Researcher: The binder covers a patch of strands, loops and helix edges on 6-carboxy-5,6,7,8-tetrahydropterin synthase from Actinomycetota, where small and aromatic residues lie among charged ones. It is a helical minibinder of 66 residues.

The target: MYKIGVKRRFSAAHKLEGHPGKCARLHGHTWSVQAVFSSLETDHEGMVMDFDRVEAMLDEVIGPCDHQYLNEIDPFASLPPTAENVARVFFVWITKLLADAGVPVDLDEITVWESPDSWASYDGGRREGHGVTV

The starting binder: QSIRERAFAILEGAIFLAKRNGRDKLARELEETYDDFKASDYPDDSEETRDTLAAAKIALNILLRQ

This is the structural model for those sequences.
């Protein structure tokens, strides 16, 4: 299994209602987003996927969030803009971009840093839990 | 000019524009941030001060584009 990863940043404000302290008020961060892709094989050039293409794909999902107040844009107008939910939303959006482009690689994980020291990740629900269940 | 002074100045401008643009919910949210920050004694180089400035700049940018 070959894996590649790309990390990008964006700036956004958010508010987490019902949380104590600074998270309950509108505040801003520089967010980091890492996507990890995998494939059993490389292409004829020896790549899982061109890094420029990966970066463009990340920029496409990040762009609607960059320099925005997340609580006012979909889906975060109705979904709390936690690092966990941002990771899940970006996972869904990139999965759709891969499918639409016919790219034969898997998205393994999205990791989101709200601050340099704290992260959340989403892997598509491949582990036991509340992902795709019966 | 300190980061704290910049944050207050930008928040005041953003609150003014939010009210003028009819963005009443955003104006109240910015006022809450302003009031909490004013009551606080966060150091100028703190994460809290930088996060407040970041929010102020993002909000002002949004309001200037409307």
């Amino acid at each position: 299994m070959y894996k590649i990863g790309v990390k990008r940043r964006f700036s956004a404000a958010h508010k987490l209602e019902g949380h104590p302290g600074k998270c309950a008020r509108l505040h801003g961060h520089t967010w980091s987003v890492q996507a990890v892709f995998s494939s059993l094989e490389t292409d004829h050039e020896g790549m899982v996927m061109d890094f420029d293409r990966v970066e463009a794909m990340l920029d496409e999902v990040i762009g609607p969030c960059d320099h925005q107040y997340l609580n006012e844009i979909d889906p975060f107008a109705s979904l709390p803009p936690t690092a966990e939910n941002v990771a899940r939303v970006f996972f869904v959006w990139i999965t759709k971009l891969l499918a639409d482009a016919g790219v034969p690689v898997d998205l393994d994980e999205i990791t989101v840093w709200e601050s340099p020291d704290s992260w959340a990740s989403y892997d598509g629900g491949r582990r036991e839990g509340h992902g795709v269940t019966v | 000019q300190s980061i704290r002074e910049r944050a207050f100045a930008i928040l005041e401008g953003a609150i003014f524009l939010a009210k003028r643009n009819g963005r009443d919910k955003l104006a109240r949210e910015l006022e809450e941030t302003y009031d909490d920050f004013k009551a606080s004694d966060y150091p100028d180089d703190s994460e809290e001060t930088r996060d407040t400035l970041a929010a102020a700049k993002i909000a002002l940018n949004i309001l200037l584009r409307q």

Modeller: All structures and outcomes here are computed, so real binding may differ. The binder's second helix runs past target Lys15, Arg25, Leu26 and Tyr69, while its third covers target Ala12, Ala13, His27, Gly28 and Gln68. Each design is compared with the template, the best one so far.

Researcher: Do Leu26Val and Glu29Asp in the second helix, with Asp51Asn in the third, make the binder stick better?

Modeller: No, predicted binding is far worse. In the template, binder Leu26 and Glu29 meet target Tyr69, Glu29 forms a salt bridge with target Lys15, and Asp51 makes a backbone hydrogen bond to target Gly28. The new design has no reliable placement, and no single change can be blamed.

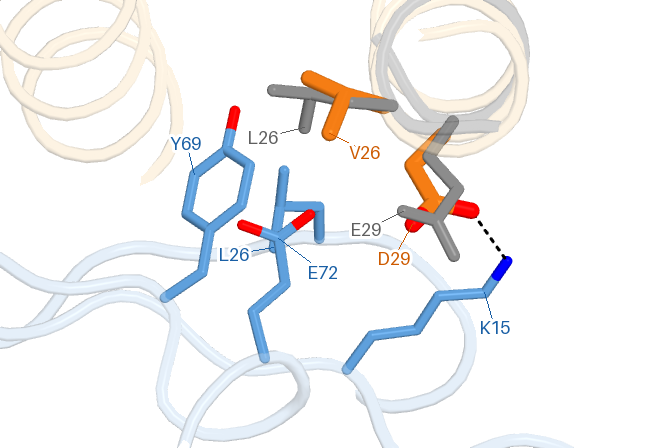
Glu29Asp and Leu26Val near target Lys15, Leu26, Tyr69 and Glu72, with old side chains gray, new ones orange and target residues blue. Dashes in these pictures mark polar contacts in a single prediction; the description keeps to bonds found in a majority of the models.

Researcher: After Leu26Val alone, does the binder attach better?

Modeller: No, it is predicted to attach far less well, again with no dependable pose. Valine is shorter and branches near the backbone, so in this setting it may not replace leucine's contact with target Tyr69.

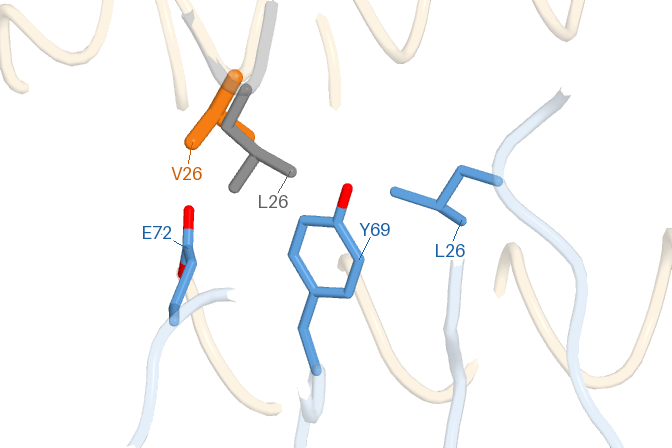
Leu26Val laid onto the earlier design's pose, near target Leu26, Tyr69 and Glu72.

Researcher: Will Arg23Lys, Leu26Tyr and Ala55Gly let it engage more strongly?

Modeller: No, far less strongly in the prediction. These changes alter a loop residue paired with target Glu72, the leucine against target Tyr69, and a third-helix alanine against target Leu26 and His27. With no trustworthy pose, their effects cannot be separated.

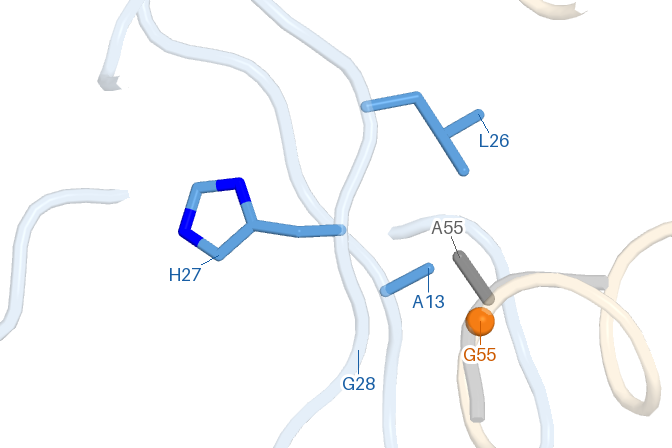
Ala55Gly near target Ala13, Leu26, His27 and Gly28.

Researcher: Is the version with Arg23Lys, Glu47Ile and Ile62Phe a better binder?

Modeller: No, it is modelled as far poorer and finds no convincing placement. In the third helix, binder Glu47 only grazes target Ser115, whereas Ile62 rests against target Gln68 and Tyr69. A phenyl ring may fit badly there, but either accompanying change could be responsible.

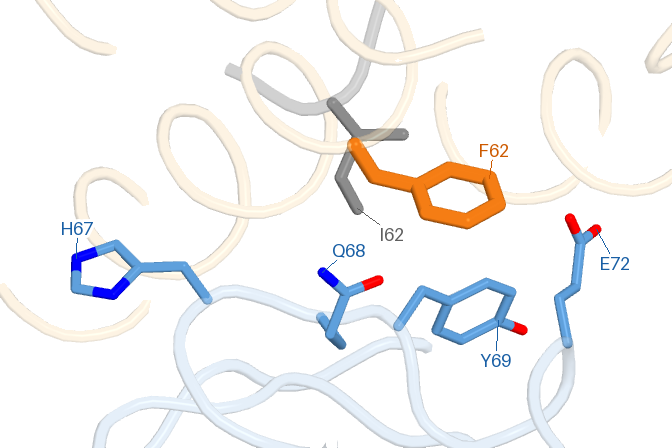
Ile62Phe near target His67, Gln68, Tyr69 and Glu72.

Researcher: Is the interaction likely to be reinforced by Glu29Asp alone?

Modeller: No, it is predicted to be undermined. Aspartate keeps the bonds to target Lys15 and Tyr69, but the binder repositions, perhaps to accommodate the shorter reach. Despite new contacts elsewhere, binder Glu32 loses target Arg25, and binder Thr33 loses its hydrogen bond to the backbone of target Leu26.

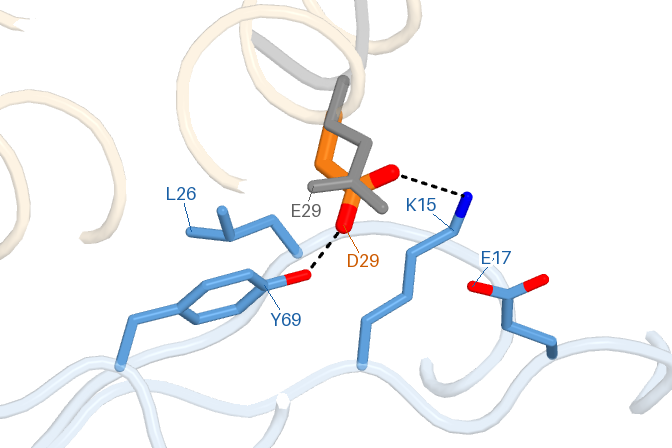
Glu29Asp near target Lys15, Glu17, Leu26 and Tyr69.

Researcher: True or false: the Ala59Val design and the template bind about equally?

Modeller: True, as predicted. This third-helix alanine has no lasting target contact, and valine just brushes target Leu26, while binder Glu32 lets go of target Arg25. The starting binder remains the template.

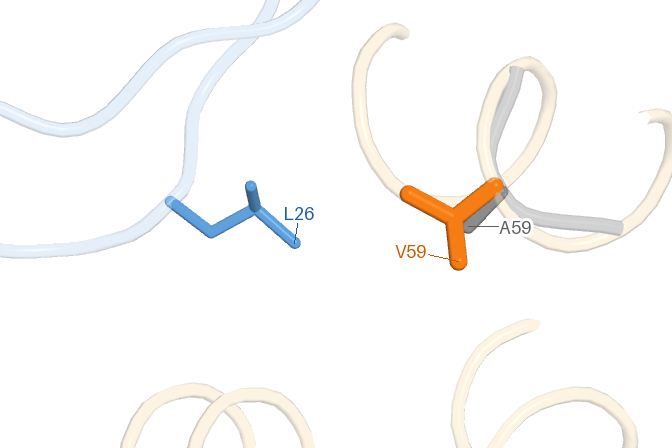
Ala59Val beside target Leu26.

Researcher: Do Glu29Ser, Thr33Asp and Glu47Leu make it stick better?

Modeller: No, computed binding is worse. Binder Ser29 still hydrogen-bonds to target Tyr69, Asp33 takes up a salt bridge with target Lys15, and Leu47 skims target Lys22. However, the binder moves, losing the links from its Asp51 to target Gly28 and its Glu32 to target Arg25, which may outweigh the gains.

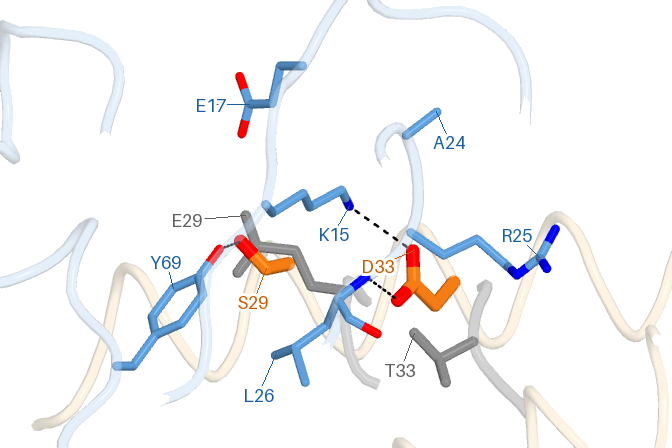
Glu29Ser and Thr33Asp near target Lys15, Glu17, Arg25, Leu26 and Tyr69.

Researcher: After Leu26Val, Glu29Asp and Ala59Val together, does it attach better?

Modeller: Yes, it is predicted to attach better, and this becomes the template. Binder Val26 now meets target Glu72, Val59 lies against target Tyr69, and Asp29 keeps glutamate's partners. Val59 may supply the tyrosine contact that Leu26 gives up. None of these changes helps alone, so the benefit appears to depend on their combination.

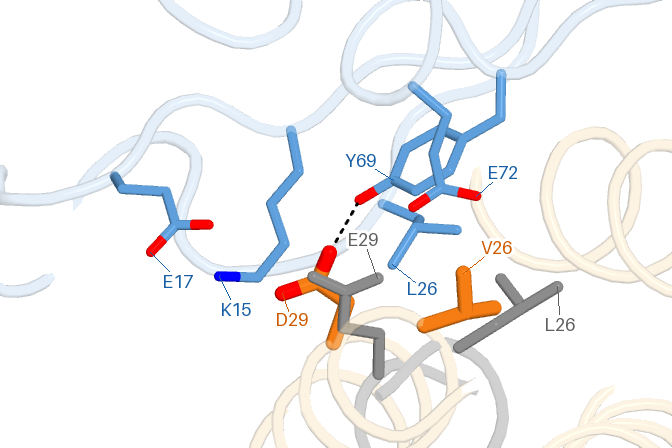
Glu29Asp and Leu26Val near target Lys15, Glu17, Leu26, Tyr69 and Glu72.

Researcher: Will Ala55Gly let this template engage more strongly?

Modeller: Yes, more strongly in the prediction, so it is carried forward. Alanine presses against target Leu26 and His27, whereas glycine lightly touches those and target Ala13 and Gly28. Binder Val59 now reaches target Leu26, although Asp29 loses its salt bridge to target Lys15. Glycine usually destabilizes a helix, but removing the methyl may let this one settle closer.

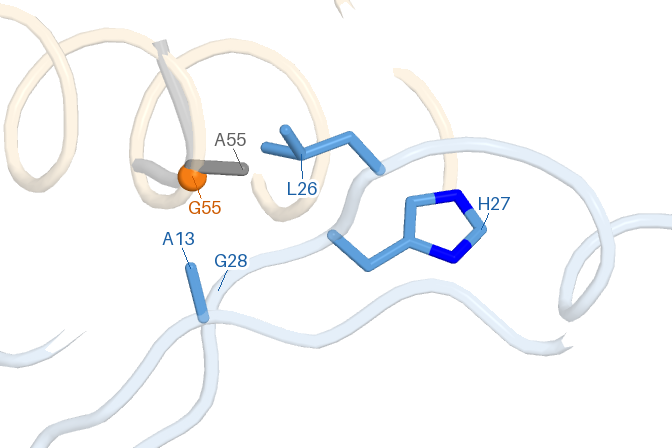
Ala55Gly beside target Ala13, Leu26, His27 and Gly28.

Researcher: Is the version with Glu47Asn, Glu48Gln and Asp51Pro, all early in the third helix, a better binder?

Modeller: No, they are predicted to be on par, and the template stays. Both glutamates' contacts with target Lys22 disappear, while binder Gln48 hydrogen-bonds to target Arg25. Pro51 still touches target His27 and keeps the bond to target Gly28, which uses the backbone and so need not depend on an acidic side chain.

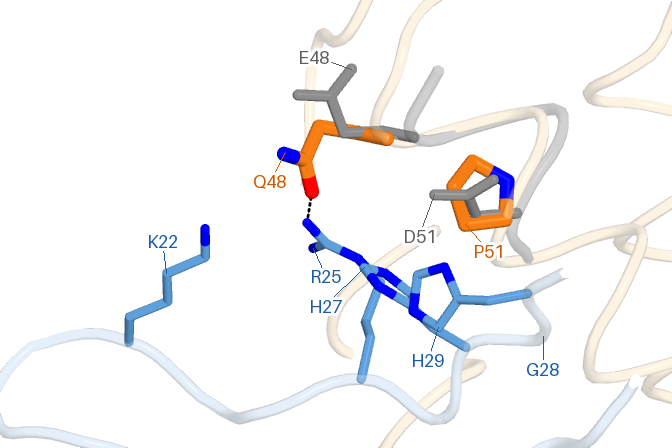
Asp51Pro and Glu48Gln near target Lys22, Arg25, His27, Gly28 and His29.

Researcher: Is the interaction likely to be reinforced by Gly55Gln?

Modeller: No, it is predicted to be severely undermined. Glutamine lies against target His27 and Gly28, and the binder is displaced, separating its Lys25 from target Glu17 and its Val26 from target Glu72. There seems to be too little room for this side chain.

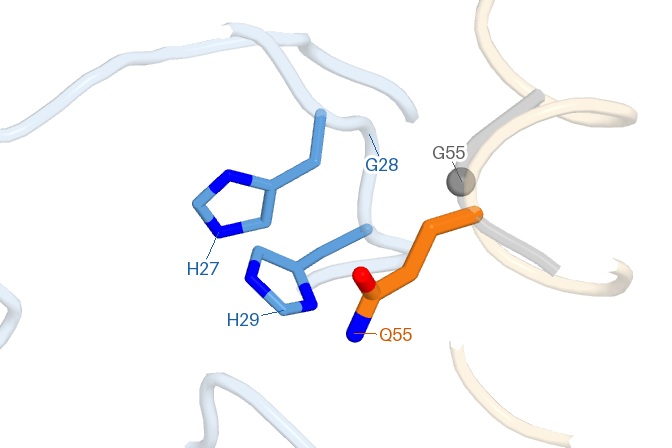
Gly55Gln near target His27, Gly28 and His29, with the old binder laid onto the new pose.

Researcher: True or false: the Gly55Asp design and the template bind about equally?

Modeller: False; its modelled binding is far worse. Aspartate meets target His27, and the binder again moves, losing the same links to target Glu17 and Glu72. Since neutral and charged replacements fare alike, size is the likelier problem.

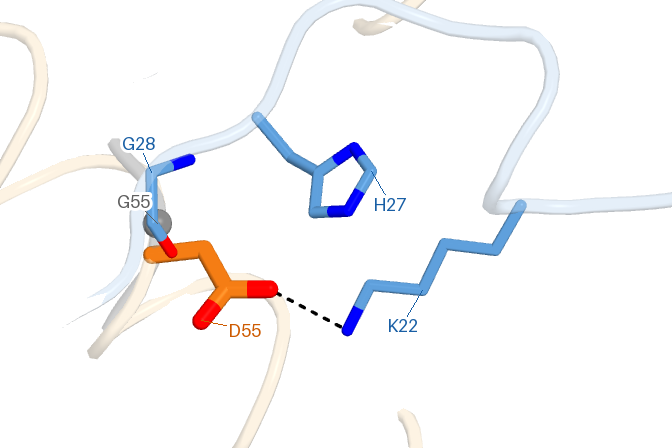
Gly55Asp near target Lys22, His27 and Gly28, with the old binder laid onto the new pose.

Researcher: Does Ile62His make it stick better?

Modeller: No, predicted binding is far worse. Isoleucine sits firmly against target Gln68 and Tyr69, while histidine only grazes target His67, Gln68 and Glu72. Binder Asp36 and Tyr42 also lose interactions with target Arg25. A flat, polar ring seems a poor substitute for an aliphatic side chain here.

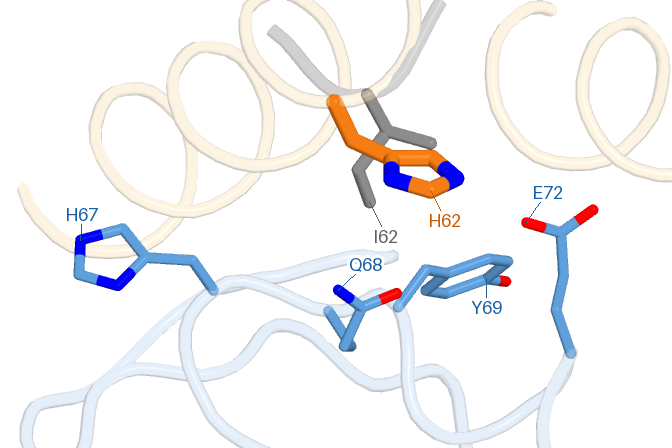
Ile62His near target His67, Gln68, Tyr69 and Glu72.

Researcher: After Asp29Leu, Asp36Thr and Ile58Val, does it attach better?

Modeller: No, it is expected to attach far less well, with no credible pose. Leucine cannot make binder Asp29's hydrogen bond to target Tyr69, and threonine lacks the charge that pairs Asp36 with target Arg25. Valine shortens a third-helix residue touching target Ala12, Ala13, His67 and Gln68. Which loss matters is unresolved.

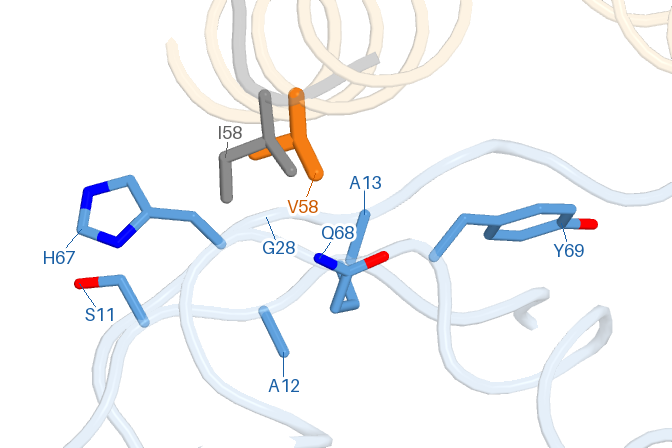
Ile58Val near target Ser11, Ala12, Ala13, His67 and Gln68.

Researcher: Will Val59Phe let it engage more strongly?

Modeller: No, far less strongly by prediction. Phenylalanine keeps valine's contacts with target Leu26 and Tyr69 and adds target Ala13. But binder Val26 comes away from target Glu72, and Asp29 no longer rests against target Tyr69. The ring may be too bulky for the space.

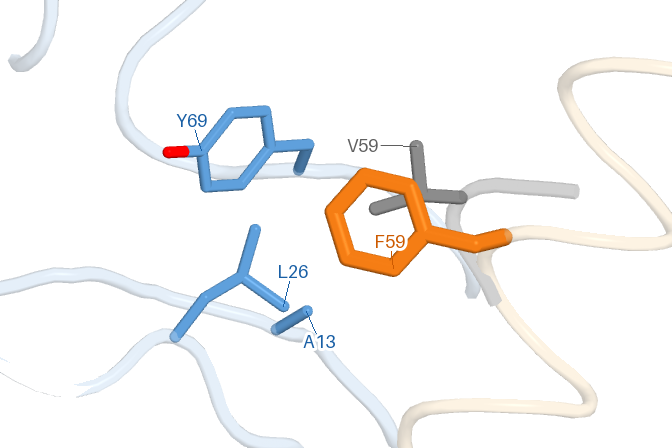
Val59Phe near target Ala13, Leu26 and Tyr69.

Researcher: Is the Ala54Leu version a better binder?

Modeller: Yes, it is predicted to be better and becomes the template. This third-helix alanine touches target Gly28, and leucine extends to target His29, probably covering more surface without crowding. Binder Asp29 also regains its salt bridge with target Lys15, though that bridge appears in poorer designs too.

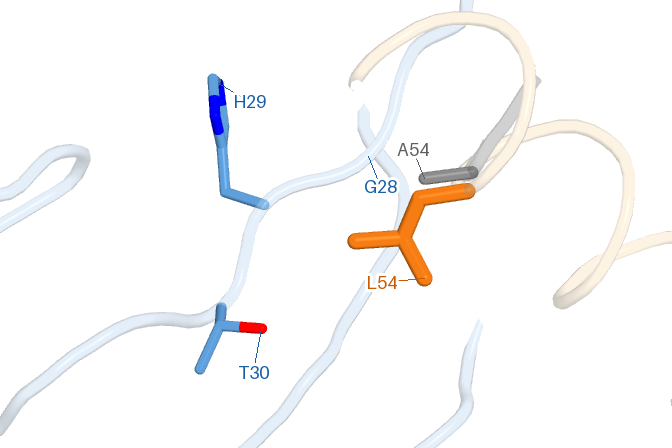
Ala54Leu near target Gly28, His29 and Thr30.

Researcher: Is the interaction likely to be reinforced by Asp36Ser, in the second helix?

Modeller: No, the prediction leaves it about as is, so aspartate stays. In this template it lies against target Arg25 without a salt bridge. Serine keeps that contact and adds a hydrogen bond, suggesting that the charge is dispensable.

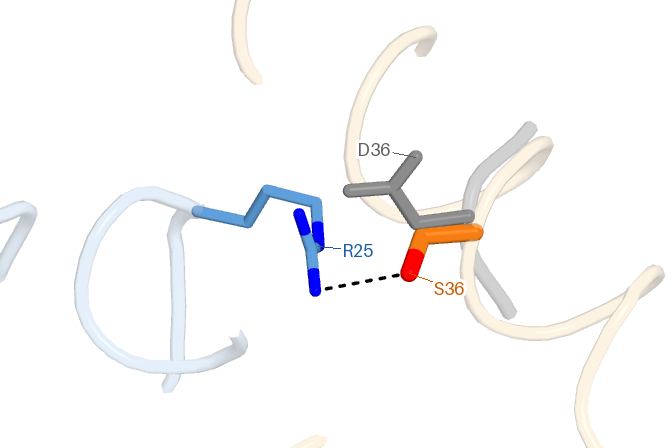
Asp36Ser beside target Arg25.

Researcher: True or false: the design with Asp36Gln, Ile58Leu and Ile62Met binds about as well as the template?

Modeller: False; it is computed to bind worse. Binder Gln36 only skims target Ala24 and Arg25. Leu58 keeps most of isoleucine's partners but loses target Gln68, while Met62 retains target Gln68 and Tyr69. A looser fit is plausible, though no change is isolated.

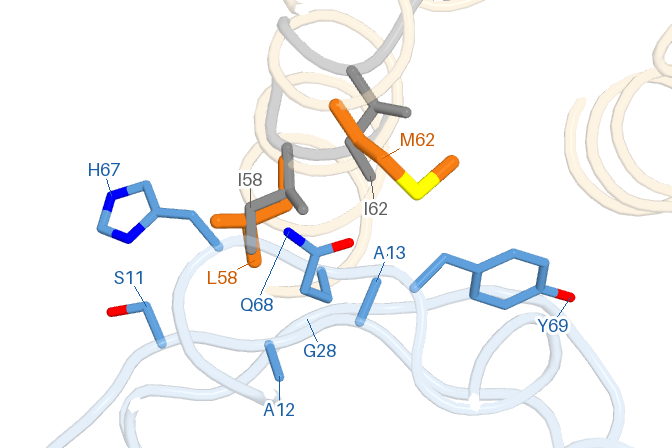
Ile58Leu and Ile62Met near target Ser11, Ala12, Ala13, His67, Gln68 and Tyr69.

Researcher: Does Leu11Phe, in the first helix, make it stick better?

Modeller: No, predicted binding is worse. Neither side chain has a steady target contact, and target Leu26 merely exchanges binder Asp29 for Thr33 as a packing partner. The contacts do not explain this result.

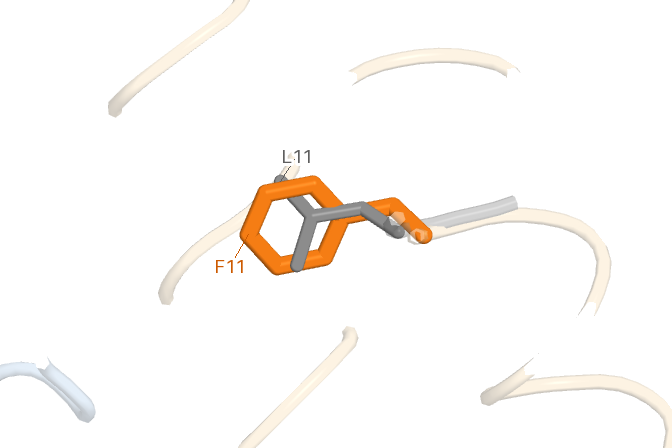
Leu11Phe, with no target residue close enough to be drawn.

Researcher: Which design is best overall?

Modeller: The one carrying Leu26Val, Glu29Asp, Ala54Leu, Ala55Gly and Ala59Val. It is predicted to bind far better than the start, with a confidently modelled interface.

Its sequence: QSIRERAFAILEGAIFLAKRNGRDKVARDLEETYDDFKASDYPDDSEETRDTLLGAKIVLNILLRQ

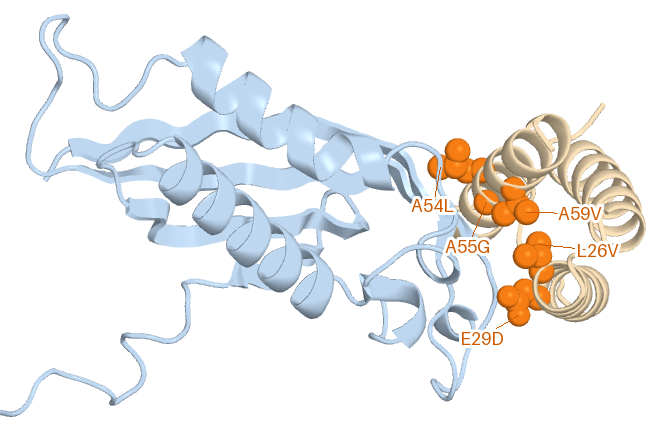
The whole final complex, with the target pale blue, the binder pale orange and side chains that differ from the start as orange spheres.

Researcher: What does this target want from a binder?

Modeller: The predictions favor a closely fitting, largely aliphatic third helix. Binder Leu54 covers target Gly28 and His29, and Gly55 leaves room beside target His27. Ile58 spans target Ser11 to Ala13, His67 and Gln68, Val59 meets target Leu26 and Tyr69, and Ile62 lies against target Gln68 and Tyr69.

On the second helix, they favor an acidic residue at binder position 29, facing target Lys15 and Tyr69, with Asp29 and Val26 succeeding only alongside Val59. Binder Arg23, Lys25 and Glu32 pair with target Glu72, Glu17 and Lys15 respectively, though none is changed alone. Binder positions 36, 47, 48 and 51 tolerate some uncharged replacements.

The predictions argue against larger side chains at binder position 55, aromatic rings at 59 or 62, and phenylalanine at 11. Across these designs, a good fit appears to matter more than any one added salt bridge.